Student: The target is a PTS EIIB type-2 domain-containing protein from Eubacteriales: MYKIMTICVNGVGTSIMAKKLVSNSISELGYNIKDIEIDETSFSKVETVSCDLLITTAGLGERIPDSVRSHIDVVTVVNMISGKEKMKEALKPYLEKAANDGLISKK

The starting minibinder is: SRQRYIELFRSAIEELRKYAPEYEGEFSFYINLFQAFVDTGDVAVFSDYLLDDTEEEIDEFIEELAEEFASDIRDFIAELRQ

Predicted structure:
């Protein structure tokens, strides 16, 4: 199971919309969403996060510790809850890598 | 049943405007989106979050979103008054 975690600065309504935006972006890129788990975490827990890909905003991304970046892929987006085409662009190279490694499959 | 979702969105927006009007700008994206749904009743306003969803799945998404938004606004207002 390829695991994606999201970190947002604002909790109001963002977890449901962010999960749908990421999920739909992956599906539109042609990958099986069944191979992928999407969940939310907070920046306060970032040092103990366990995932394959961490998605966050640019401001928080600058603050991600090097100890995390050393073993977790981190991608930043301008907006976590809007802009599906920008989300697809950001995810595409990481999903291609995961598919090439046999972790996820194309639909 | 969609009237229930519409009332949840409307009530949450009204509550924010009544008790925390100075924070309305912080929620402008949500307010504009949810007000568009309230005004039209058209699920297409949520098109970025819908793909191959069935009508039942769309209703479940909107219900969950309305409940999450209303709960989060209530909690935000309560926190301001602490």
């Amino acid at each position: 199971m390829y695991k994606i975690m999201t970190i947002c600065v604002n909790g109001v309504g963002t977890s449901i919309m962010a999960k749908k935006l990421v999920s739909n972006s992956i599906s539109e890129l042609g990958y099986n969403i069944k191979d992928i788990e999407i969940d939310e975490t907070s920046f306060s827990k970032v040092e103990t996060v366990s995932c394959d890909l961490l998605i966050t905003t640019a401001g928080l991304g600058e603050r991600i510790p090097d100890s995390v970046r050393s073993h977790i892929d981190v991608v930043t987006v301008v907006n976590m809850i809007s802009g599906k085409e920008k989300m697809k662009e950001a995810l595409k190279p990481y999903l291609e890598k995961a598919a090439n490694d046999g972790l996820i499959s194309k639909k | 049943s969609r009237q229930r979702y519409i009332e949840l969105f409307r009530s949450a927006i009204e509550e924010l405007r009544k008790y925390a009007p100075e924070y309305e700008g912080e929620f402008s994206f949500y307010i504009n989106l949810f007000q568009a749904f309230v005004d039209t009743g058209d699920v297409a306003v949520f098109s970025d979050y819908l793909l191959d969803d069935t009508e039942e799945e769309i209703d479940e998404f909107i219900e969950e979103l309305a409940e999450e938004f209303a709960s989060d606004i209530r909690d935000f207002i309560a926190e301001l008054r602490q």

Tutor: Every structure and effect we discuss comes from a computed model of the interface, not from measurement.

Student: What happens if the binder takes Phe27 to Tyr, Asp48 to Tyr, Leu51 to Ser and Glu68 to Phe?

Tutor: That variant ranks lower. Tyr48 gains backbone hydrogen bonds to the target, but Tyr27 slips off target Val12, the small Ser51 misses target Glu28, and Phe68 cannot keep glutamate's hydrogen bond to target Ser15. The losses apparently outweigh the gains.

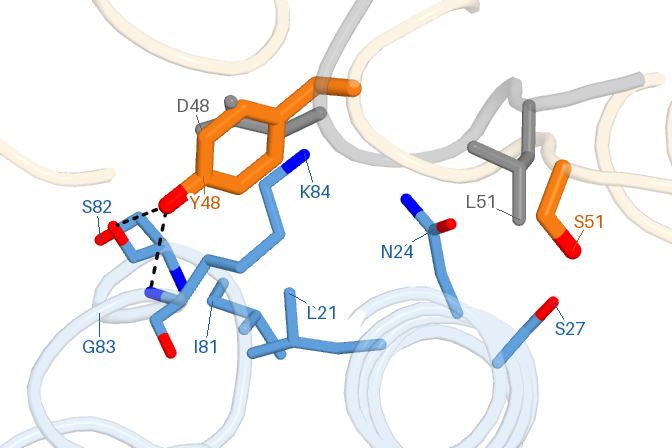
Asp48 to Tyr and Leu51 to Ser near target Asn24 and Lys84, with old side chains gray, new ones orange and target residues blue. The close-ups each come from a single predicted structure, whose polar contacts are dashed; the discussion ignores those that don't recur across predictions.

Student: And Phe29 to Trp, Tyr30 to Met and Tyr49 to Ile?

Tutor: They are predicted to destabilize the complex. In helix 2, Trp29 still finds the target, but Met30 gives up tyrosine's hydrogen bond to the target's Val12 backbone and most of its packing. In helix 3, Ile49 has no hydroxyl for the backbone of target Ile81.

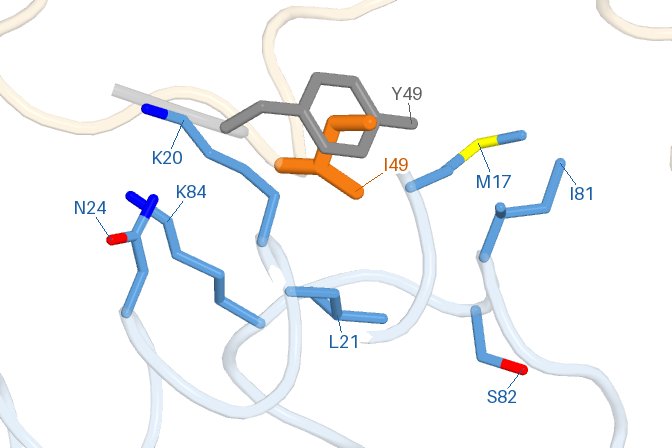
Tyr49 to Ile beside target Met17, Leu21 and Ile81.

Student: How about Leu33 to Pro, Glu64 to Leu and Leu65 to Lys?

Tutor: This ranks far lower, with no reliable placement on the target. Proline may disrupt helix 2, and Lys65 brings a charge where leucine lay against the target's nonpolar Met17.

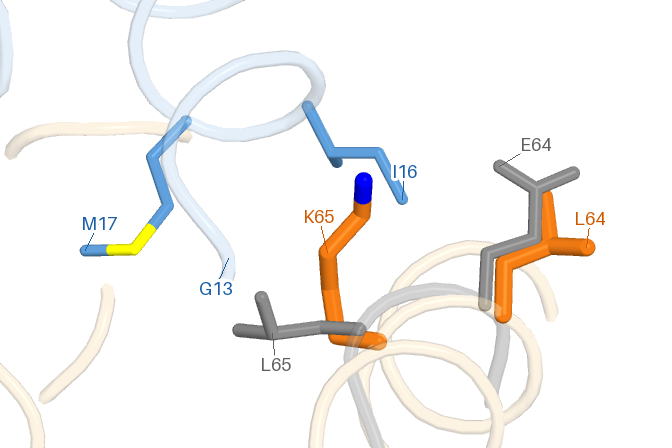
Leu65 to Lys and Glu64 to Leu, overlaid on the earlier pose near target Ile16 and Met17.

Student: What about Tyr49 to Phe, Leu51 to Tyr and Ile73 to Leu?

Tutor: The ranking drops, and the binding pose is uncertain. The mutations remove the hydroxyl bonded to target Ile81 and reshape side chains touching target Asn24, Glu28 and Val12, but I can't single out a cause.

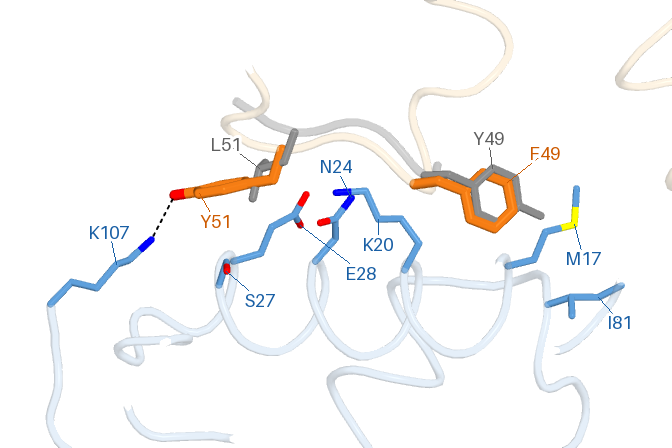
Tyr49 to Phe and Leu51 to Tyr near target Met17, Asn24 and Glu28.

Student: Suppose we make Tyr49 to Gln, Leu50 to Ile and Glu64 to Asp.

Tutor: A large destabilization is predicted, again without a dependable pose. Binder positions 50 and 64 only graze the target, so I suspect the loss of the ring covering target Met17 and Lys20.

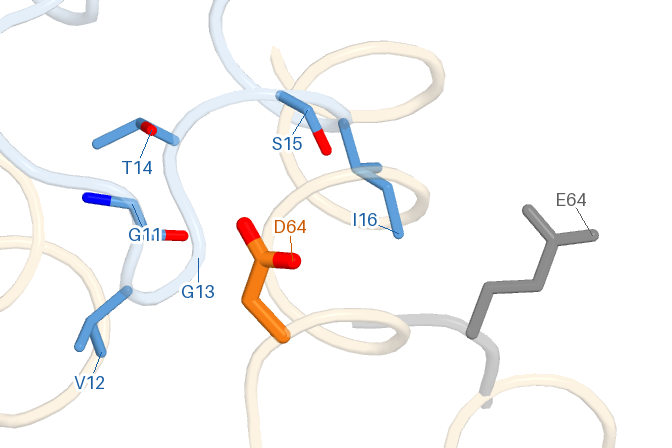
Glu64 to Asp, overlaid on the earlier pose near target Ser15 and Ile16.

Student: Next, Phe27 to Lys, Phe29 to Met, Tyr49 to Phe and Leu65 to Met?

Tutor: This ranks higher and becomes the working design. Lys27 hydrogen-bonds to the target's Asn10 backbone, while Met29 shifts to target Asn79. Phe49 nestles against target Met17, Leu21 and Ile81, so the hydroxyl seems dispensable in this nonpolar patch. The flexible Met65 reaches target Ile16 as well as Met17. No mutation can claim the gain alone.

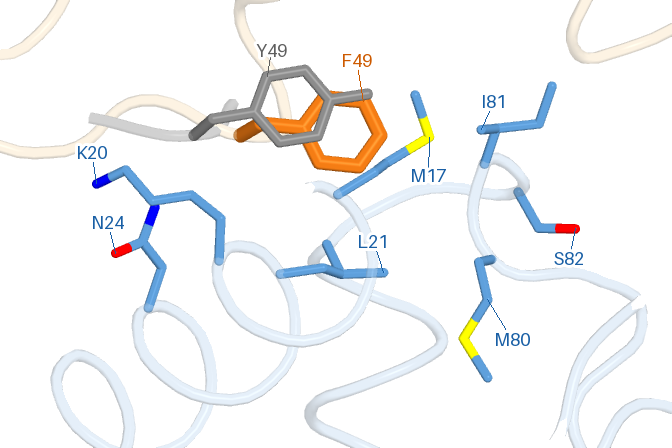
Tyr49 to Phe among target Met17, Leu21 and Ile81.

Student: From there, Phe61 to Ile and Asp72 to Ala?

Tutor: The variant ranks far lower and cannot be placed with confidence. Helix 4 loses both the ring resting on target Ile16 and Lys20 and the carboxylate that hydrogen-bonds to the target's Gly13 backbone.

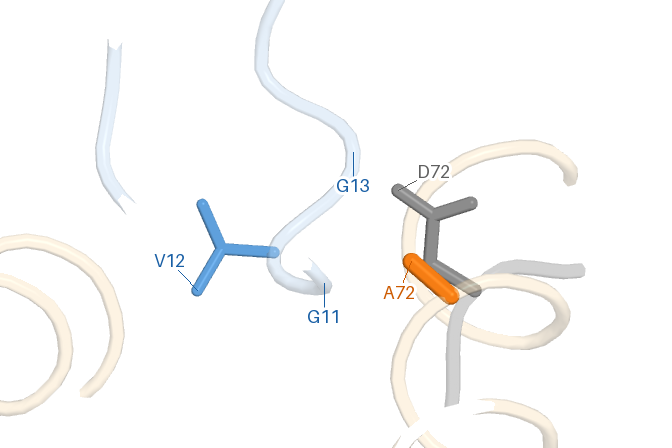
Asp72 to Ala beside target Gly11, Val12 and Gly13.

Student: What do Tyr30 to Gln and Glu64 to Asp do?

Tutor: They are predicted to stabilize the complex, and both join the working design. Tyr30 was hydrogen-bonding to the target's Met80 backbone; Gln30 bonds to its Val12 backbone instead and still touches its Thr14 and Met17. A slim amide may suit that loop, although binder Lys27 loses its contacts. Asp64 meets target Ile16 just as glutamate did.

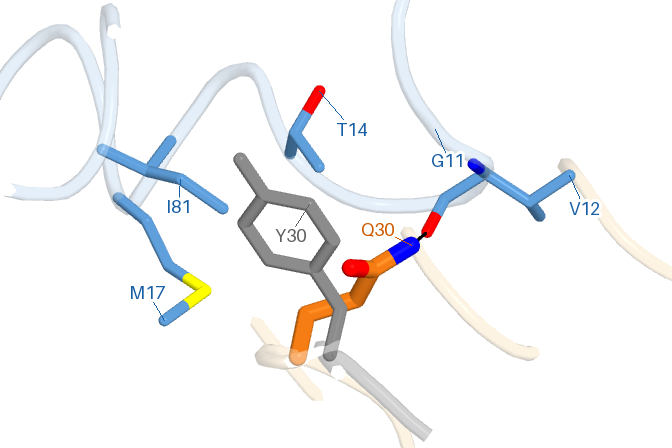
Tyr30 to Gln near target Val12, Thr14 and Met17, with the old binder overlaid on the new pose.

Student: And Leu51 to Lys, with Asp64 back to Glu?

Tutor: That ranks lower. Loop residue Lys51 touches target Glu28 without forming a salt bridge and loses leucine's contact with target Asn24. Glu64 still meets target Ile16, so the contacts say little about its share.

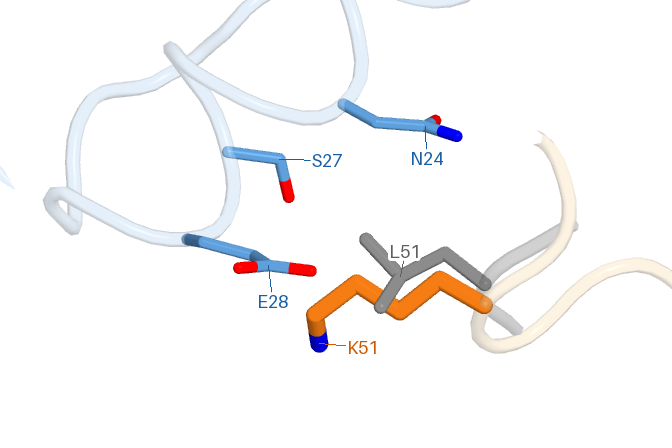
Leu51 to Lys near target Asn24 and Glu28.

Student: What of Tyr23 to Arg, Leu51 to Asp, Phe61 to Met and Glu68 to Arg?

Tutor: The ranking falls steeply, and no trustworthy pose emerges. Binder Glu68 accepts hydrogen bonds from the target's Ser15 and Ile16 backbone, which arginine cannot do. Asp51 could also repel target Glu28.

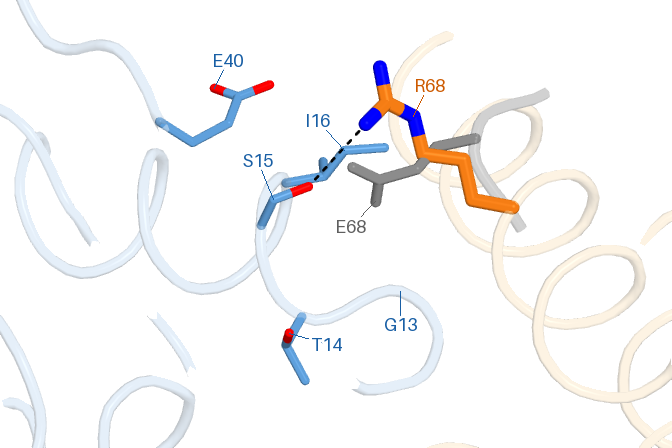
Glu68 to Arg near target Ser15, Ile16 and Glu40.

Student: Then Leu33 to Lys, Leu50 to Phe, Asp64 to Gly and Glu68 to Lys?

Tutor: These are predicted to destabilize the complex greatly, leaving its arrangement unclear. Lysine is likewise no replacement for the carboxylate at binder position 68, and Gly64 may loosen helix 4.

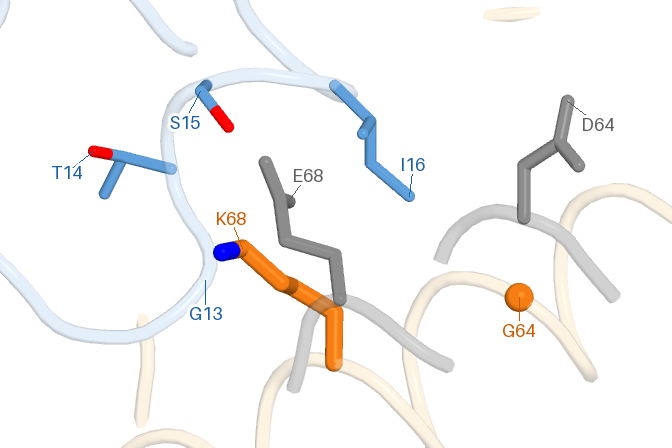
Glu68 to Lys and Asp64 to Gly near target Ser15 and Ile16.

Student: How do Lys27 to His, Met29 to Tyr and Leu33 to Ile fare?

Tutor: Together they rank higher, giving a new working design. Where Lys27 had no lasting contact, His27 touches target Val12 and hydrogen-bonds to the target's Asn10 backbone. Tyr29 keeps methionine's contacts with target Ile81 and Ser82 and adds a bond to that isoleucine's backbone. Polar rings may help by doing both jobs. Ile33 remains peripheral, and binder Glu68 gains a bond to the target's Thr14 backbone.

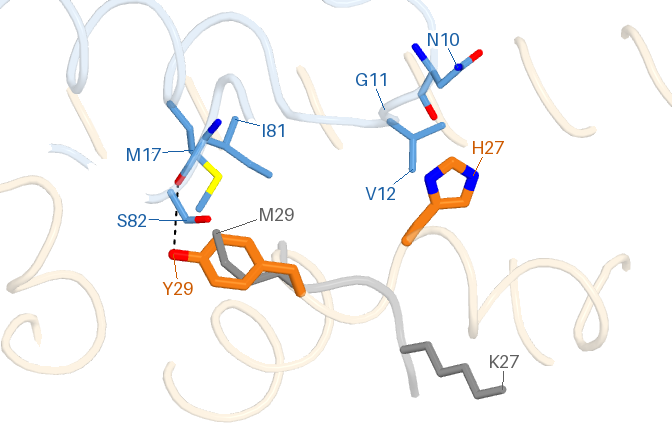
Met29 to Tyr and Lys27 to His near target Asn10, Val12, Ile81 and Ser82.

Student: What about Glu68 to Arg with Asp72 to Phe?

Tutor: The pair ranks far lower. Arg68 forms a salt bridge with target Glu40, but the hydrogen bonds from these binder positions to the target's Gly13 through Ile16 disappear. That backbone seems to favor acidic partners.

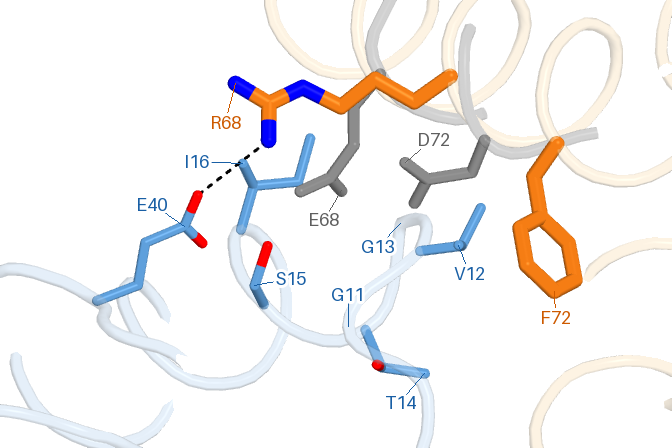
Glu68 to Arg and Asp72 to Phe near target Gly13, Ser15 and Glu40.

Student: And Gln30 to Val with Leu50 to Met?

Tutor: The prediction is a much less stable complex. Val30 retains nonpolar contacts, but its side chain cannot hydrogen-bond to the target's Val12 backbone. Binder Tyr29, Phe49 and Glu68 each lose a hydrogen bond too, while Met50 only brushes the target.

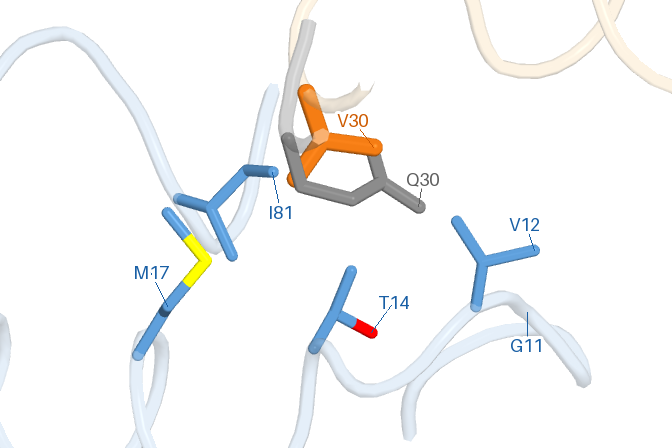
Gln30 to Val near target Val12, Thr14 and Met17.

Student: What follows from Leu51 to Phe and Phe69 to Tyr?

Tutor: They rank lower. Phe51 reaches target Ser27 and Glu28, while Tyr69 keeps target Val12 but leaves Gly13. Binder Tyr29 and Gln30 also lose contacts, so the added bulk may shift the fit.

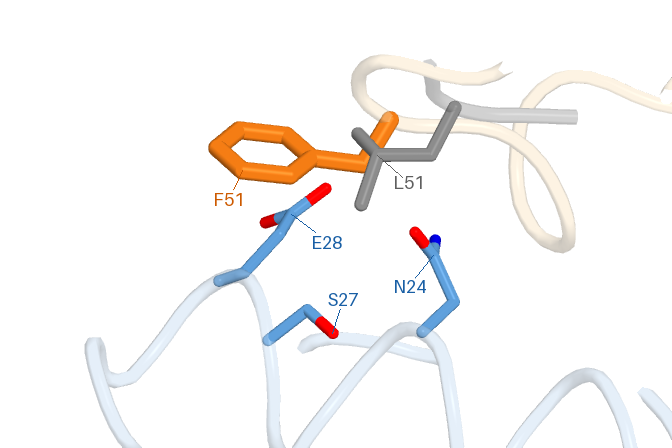
Leu51 to Phe near target Asn24, Ser27 and Glu28.

Student: How about Tyr29 to Phe and Asp53 to Glu?

Tutor: That is predicted to destabilize the complex. Glu53 preserves the salt bridge to target Lys20. Phe29 keeps its packing but loses the hydrogen bond to the target's Ile81 backbone, making the missing hydroxyl the likelier cause.

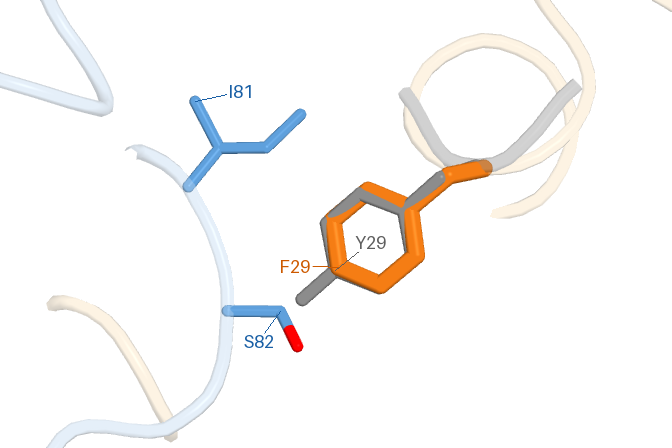
Tyr29 to Phe beside target Ile81 and Ser82.

Student: And Leu50 to Trp, Leu51 to Met, Glu68 to Gln and Phe76 to His?

Tutor: The variant ranks far lower. Neutral Gln68 still hydrogen-bonds to target Ser15 but loses the backbone bonds, suggesting that charge matters. Trp50 gains a backbone bond to target Asn24, Met51 makes little contact, and His76 stays away from the target.

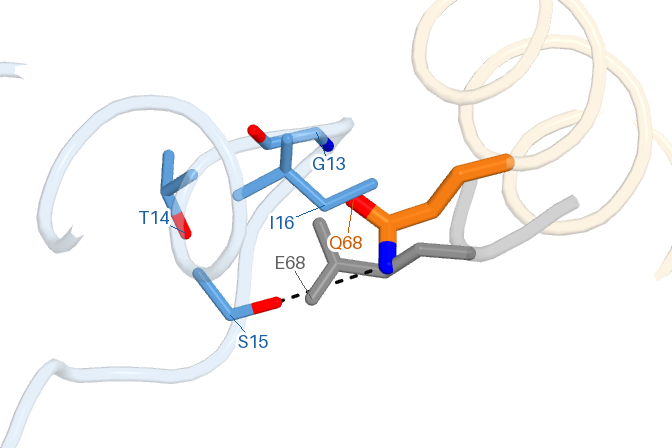
Glu68 to Gln near target Thr14, Ser15 and Ile16.

Student: Which design is best overall?

Tutor: The working design carrying His27, Tyr29, Gln30, Ile33, Phe49, Asp64 and Met65. It ranks far higher than the start, with a confidently predicted interface: SRQRYIELFRSAIEELRKYAPEYEGEHSYQINIFQAFVDTGDVAVFSDFLLDDTEEEIDEFIEDMAEEFASDIRDFIAELRQ

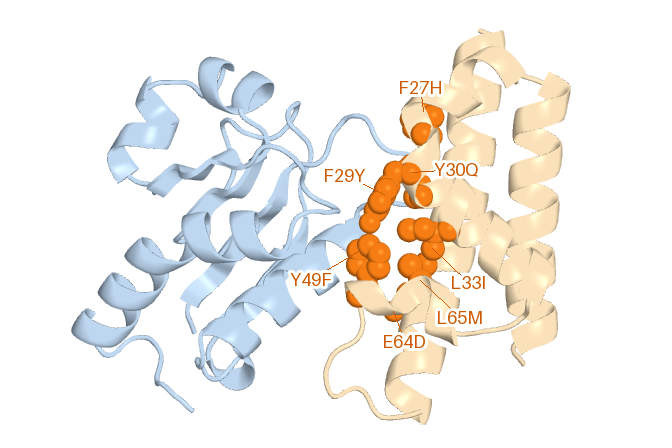
The final complex, with the target pale blue, the binder pale orange and side chains differing from the start as orange spheres.

Student: So what does this target want from a binder?

Tutor: The predictions favor hydrogen bonds to its exposed backbone, surrounded by nonpolar packing. Binder Glu68 and Asp72 supply carboxylates for target Gly13 through Ile16, while His27, Gln30 and Tyr29 bond to target Asn10, Val12 and Ile81, respectively. Binder Phe49, Phe61 and Met65 cover the patch around target Ile16 and Met17, and Phe69 and Ile73 cover target Val12. At the edge, binder Leu51 lies against target Asn24 and Glu28, and Asp53 pairs with target Lys20.

Because mutations come in groups, individual effects are inferred. Still, the predictions argue against removing the binder's acids at 68 and 72, placing purely nonpolar side chains at 29 or 30, giving up the ring at 49 or 61, or replacing Leu51.